Engineer: The target is phosphoserine phosphatase-like isoform X1 from Bolinopsis microptera, or possibly one domain of it: MAPHDKIVPITKKTIPNNVLHVLQNCDCVCFDVDSTMLTCEGIDEMARYAGKHEEVKALTKKAMGGNMSFRECLTERLEILQPTAQLIQEMIEMKPPGITPGFQELVDALRSRGTEIYLVSGGFDCLIVPEAAKCGIAPNHVIANTILFDKEGKYAGFDKNNFTSENGGKARALQYLKDSFKFNKMIMIGDGMTDAEARPPADIFIGFGGNVKRDAVKEVSDYYTSSFFSILEALQLK

The starting design is a 74-residue minibinder: MKELVEEQRELLKEFKEEVKNSNDLIDKIYLEYLIELIEKMEERYKEGKDKEVIGYAQNILFFFDVYYKMKKKQ

Where do they meet?

Analyst: The binder's second and third helices lie against target helices around A85–E93 and D125–A133, and loops around P139, T146–K151 and D159. All structures here are computed, and every effect on binding is a model's judgment rather than a measurement. Each trial modifies the running best and is compared with it.

Engineer: Binder Y33 hydrogen-bonds to target D125 and rests against V129 and P139. True or false: Y to T at position 33 would boost affinity.

Analyst: False; predicted affinity drops sharply, and no reliable pose emerges. Threonine is probably too short to reach D125. The starting design stays.

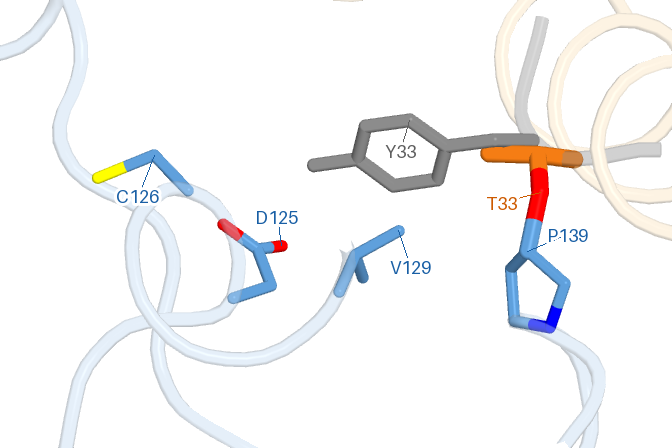
Y to T at position 33, with the old side chain gray, the new one orange, and target D125, C126, V129 and P139 blue. Dashes in these pictures mark polar contacts in a single prediction; a bond that most other predictions lack is treated as absent in the text.

Engineer: Binder E32 and E36 graze the target's P139 loop, while F62 sits against A85, I88, Q89 and I92. How do E to D at positions 32 and 36, plus F to W at 62, change affinity?

Analyst: The prediction is roughly unchanged, so none is kept. D32 meets target P139, D36 approaches the like-charged D125, and W62 lies against A85 and G153. Gains and losses may cancel.

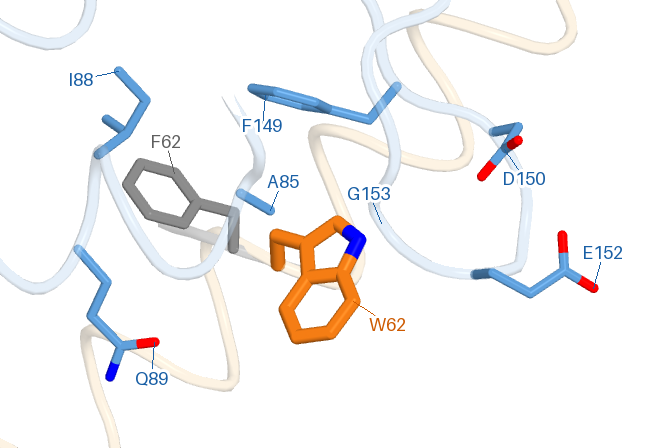
F to W at position 62, near target A85, I88, Q89 and G153.

Engineer: Binder E10, in the first helix, has no lasting target contact. With E to K at position 10, would the complex be more or less stable?

Analyst: About equally stable in the model, and the replacement is dropped. Lysine makes no lasting contact either, probably why the charge reversal matters little.

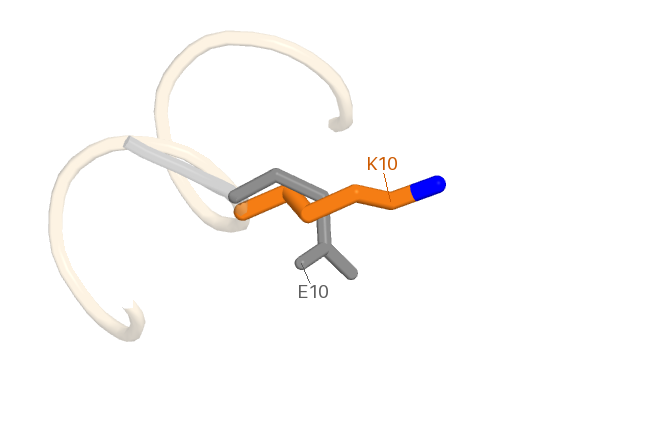
E to K at position 10, with no target residue close enough to draw.

Engineer: Binder Y56 touches target T146, L148 and D159, and hydrogen-bonds to D159. Does Y to H at position 56 make a better or worse binder?

Analyst: A worse one, by prediction, so tyrosine stays. Histidine keeps the hydrogen bond and L148 but loses T146, suggesting that the larger ring's coverage matters.

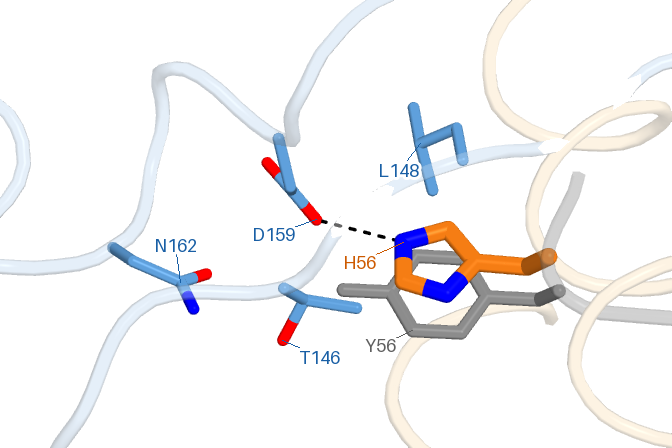
Y to H at position 56, near target T146, L148 and D159.

Engineer: Binder Q8 and E42 have no steady contacts, and D65 grazes target Q89. True or false: Q to M at position 8, E to D at 42 and D to K at 65 would together boost affinity.

Analyst: True, predicted affinity rises, and this becomes the running best. The replaced positions contact no more than before, though binder F63 gains target V129 and P130 while R44 and V66 lose some packing. A subtle repositioning may help, but no single replacement can be credited.

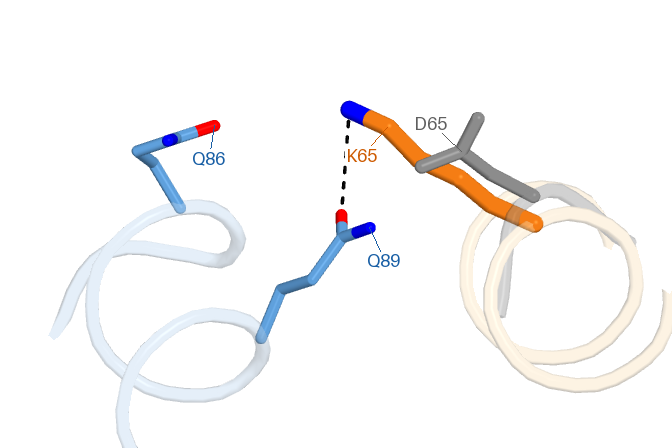
D to K at position 65, near target Q86 and Q89.

Engineer: Binder L25, E36 and K40 skim target G136, the P139 loop and N162, respectively. How do L to P at position 25, E to W at 36 and K to F at 40 change affinity?

Analyst: They probably lower it greatly, and all are discarded. The model finds no dependable pose. Proline may disrupt the helix, or the rings may crowd the interface; this trial cannot separate them.

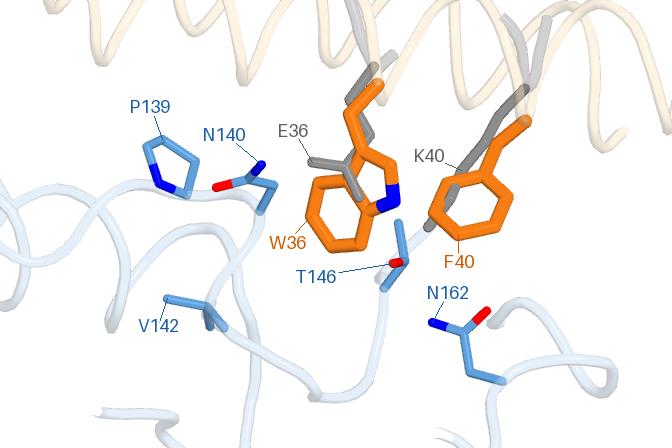
E to W at position 36 and K to F at 40, near target P139, N140 and N162.

Engineer: Binder K16 makes no steady target contact. Would K to R at position 16 make the complex more or less stable?

Analyst: Less stable, as computed, so lysine stays. Arginine makes none either, and the contacts leave the decline unexplained.

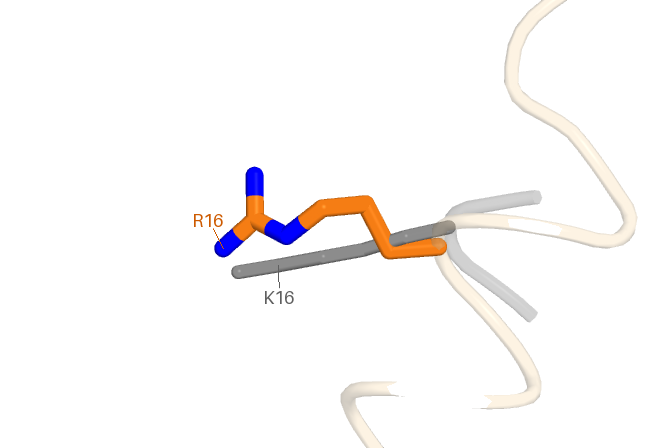
K to R at position 16, with no target residue within drawing range.

Engineer: Binder Y33 still bonds to target D125 and covers V129 and P139. Does Y to I at position 33 give a better or worse binder?

Analyst: A far worse one is predicted, so it is set aside. Isoleucine retains only P139. A short nonpolar side chain apparently cannot replace one that reaches the acidic D125.

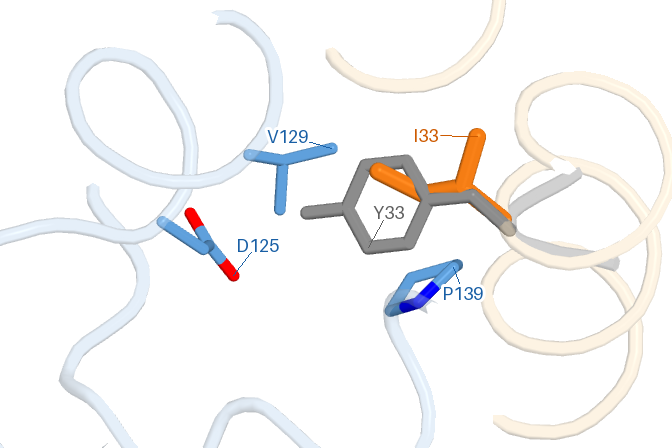
Y to I at position 33, near target D125, V129 and P139.

Engineer: Binder I29 rests on target A133 and P139, R44 forms a salt bridge with D159, and F62 meets I88, Q89 and I92. True or false: I to V at position 29, R to V at 44 and F to W at 62 would boost affinity.

Analyst: False; modelled affinity falls steeply, and none is kept. Both valines only brush the target, and W62 moves to A85, E152 and G153. Losing the salt bridge and hydrophobic packing together is a plausible cause.

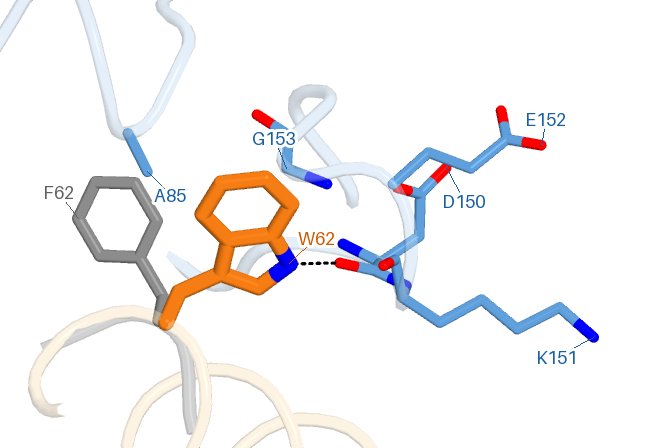
F to W at position 62, with the old binder laid onto the new pose, near target A85, E152 and G153.

Engineer: Binder R44 pairs with target D159. How does R to V at position 44 alone change affinity?

Analyst: It probably lowers it, so arginine stays. Valine has no steady contact, and binder E36's new hydrogen bond to target N140's backbone apparently cannot replace the charge pair. The decline is milder than with all three replacements, so the others likely contribute there.

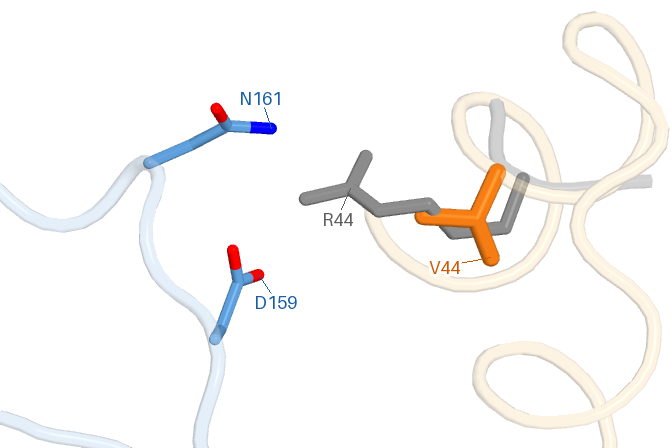
R to V at position 44, near target D159 and N161.

Engineer: Binder N59 hydrogen-bonds to target I147's backbone. With N to D at position 59, is the complex more or less stable?

Analyst: Much less stable in the prediction, with no trustworthy pose, so asparagine stays. Its amide can donate a hydrogen bond to a backbone carbonyl, whereas aspartate cannot and would likely bury a charge.

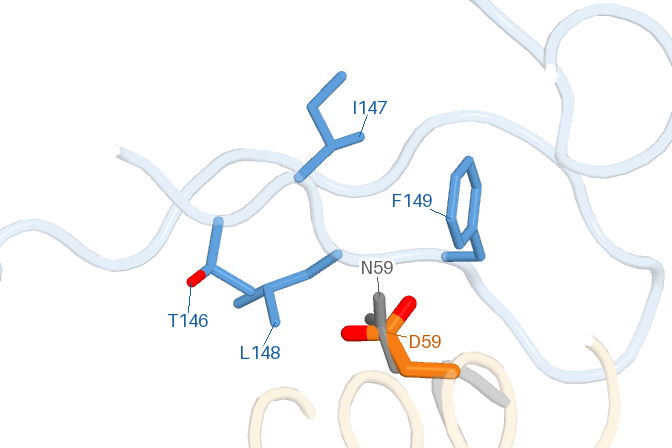
N to D at position 59, with the variant laid onto the earlier pose, near target T146, I147, L148 and F149.

Engineer: In the running best, binder K69 lies against target E93 and forms a salt bridge with it. Does K to Q at position 69 yield a better or worse binder?

Analyst: A better predicted binder, and the new running best. Glutamine keeps the packing without the salt bridge, while binder G55, Q58 and K73 gain hydrogen bonds to the target backbone at F149, K151 and E93, respectively. The third helix may seat more snugly.

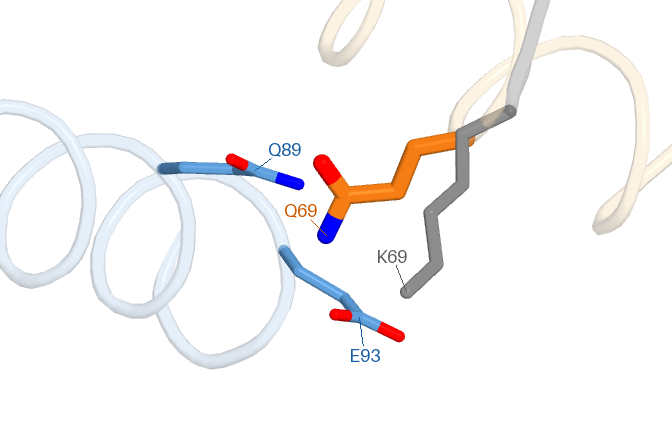
K to Q at position 69, near target Q89 and E93.

Engineer: Binder L25 skims target G136, Y33 bonds to D125, and F62 nestles among A85, I88, Q89, I92 and C126. True or false: L to T at position 25, Y to L at 33 and F to T at 62 would boost affinity.

Analyst: False; expected affinity plunges, and all are dropped. T25 has no lasting contact, L33 keeps V129 and P139 but loses D125, and T62 scarcely reaches its neighbors. The lost hydrogen bond and vacated hydrophobic patch may both contribute.

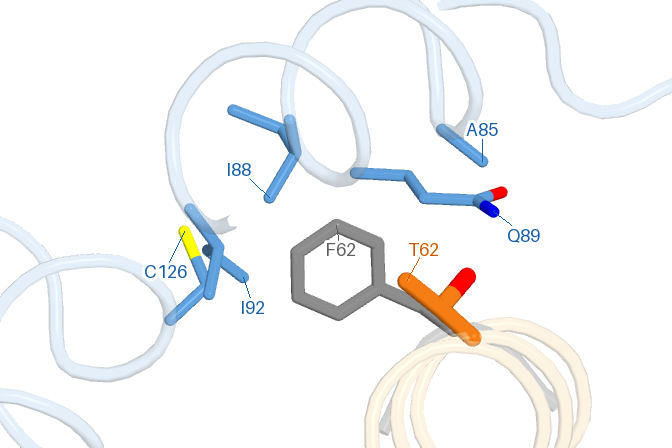
F to T at position 62, near target A85, I88, Q89, I92 and C126.

Engineer: Binder I29 covers target A133, G136 and P139; Y56 meets T146, L148 and D159; Q69 touches E93. How do I to Y at position 29, Y to V at 56 and Q to Y at 69 change affinity?

Analyst: They probably lower it greatly, so none carries forward. Y29 shifts to A138, V56 loses steady contact, and Y69 still touches E93. Excess bulk at 29 and too little at 56 are both suspects.

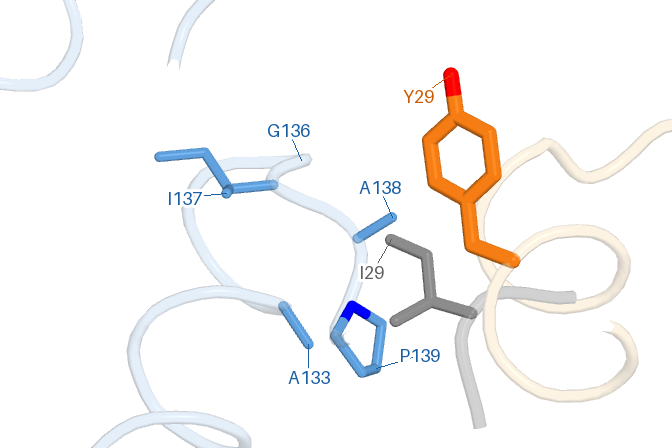
I to Y at position 29, near target A133, G136, A138 and P139.

Engineer: Binder E32 grazes target A138 and P139. Would E to N at position 32 leave the complex more or less stable?

Analyst: About equally stable by computation, so glutamate stays. Asparagine has no lasting contact, suggesting this edge position contributes little.

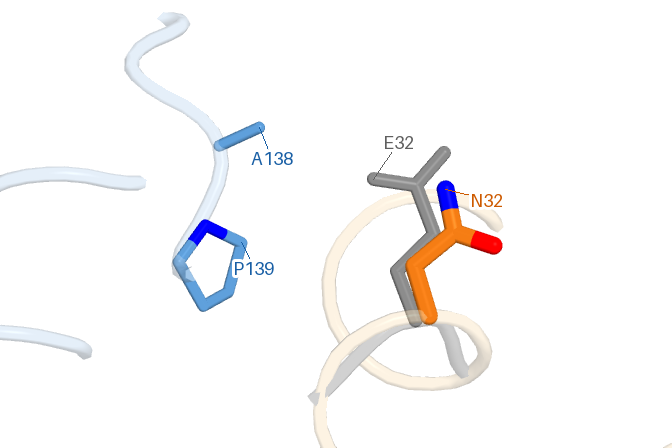
E to N at position 32, near target A138 and P139.

Engineer: Binder Y33 touches target D125, V129 and P139, hydrogen-bonding to D125. Does Y to K at position 33 make a better or worse binder?

Analyst: A far better one, by prediction, and it becomes the running best. Lysine keeps that packing and forms a salt bridge with D125, even as binder E36 approaches the same acid. Its long stem and charged tip likely supply what threonine, isoleucine and leucine lack.

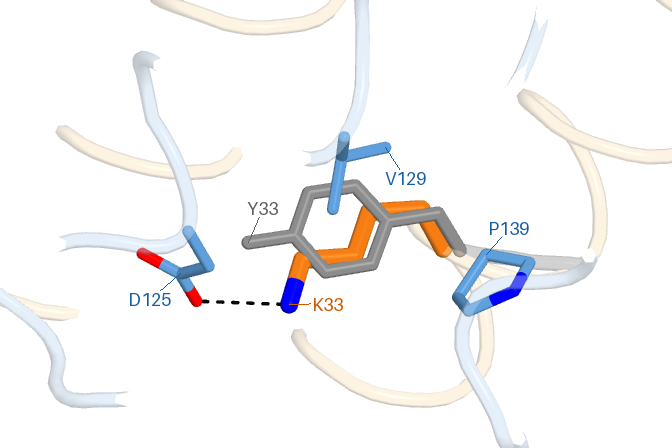
Y to K at position 33, near target D125, V129 and P139.

Engineer: Which design is best overall?

Analyst: This one, carrying M8, K33, D42, K65 and Q69, has a confidently modelled interface and is predicted to bind far better than the start: MKELVEEMRELLKEFKEEVKNSNDLIDKIYLEKLIELIEKMDERYKEGKDKEVIGYAQNILFFFKVYYQMKKKQ

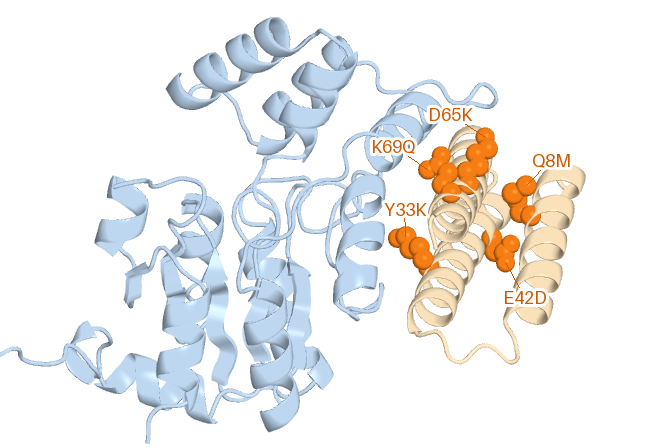
The final complex, with the target pale blue, the binder pale orange, and side chains that differ from the start as orange spheres.

Engineer: What does this target want from a binder?

Analyst: The predictions favor long, positive side chains facing its acids: lysine at binder position 33 for D125, and arginine at 44 for D159. Along target T146–F149, they favor tyrosine at 56 and a neutral hydrogen-bond donor, asparagine, at 59. Glutamine beats lysine at 69, beside target E93.

Binder I29, F62 and F63 supply hydrophobic packing, though 29 and 62 change only in combinations and 63 is untested. Positions 10 and 32 appear tolerant. The predictions argue against short or purely nonpolar side chains at 33, negative charge at 59, and shrinking 44 or 56.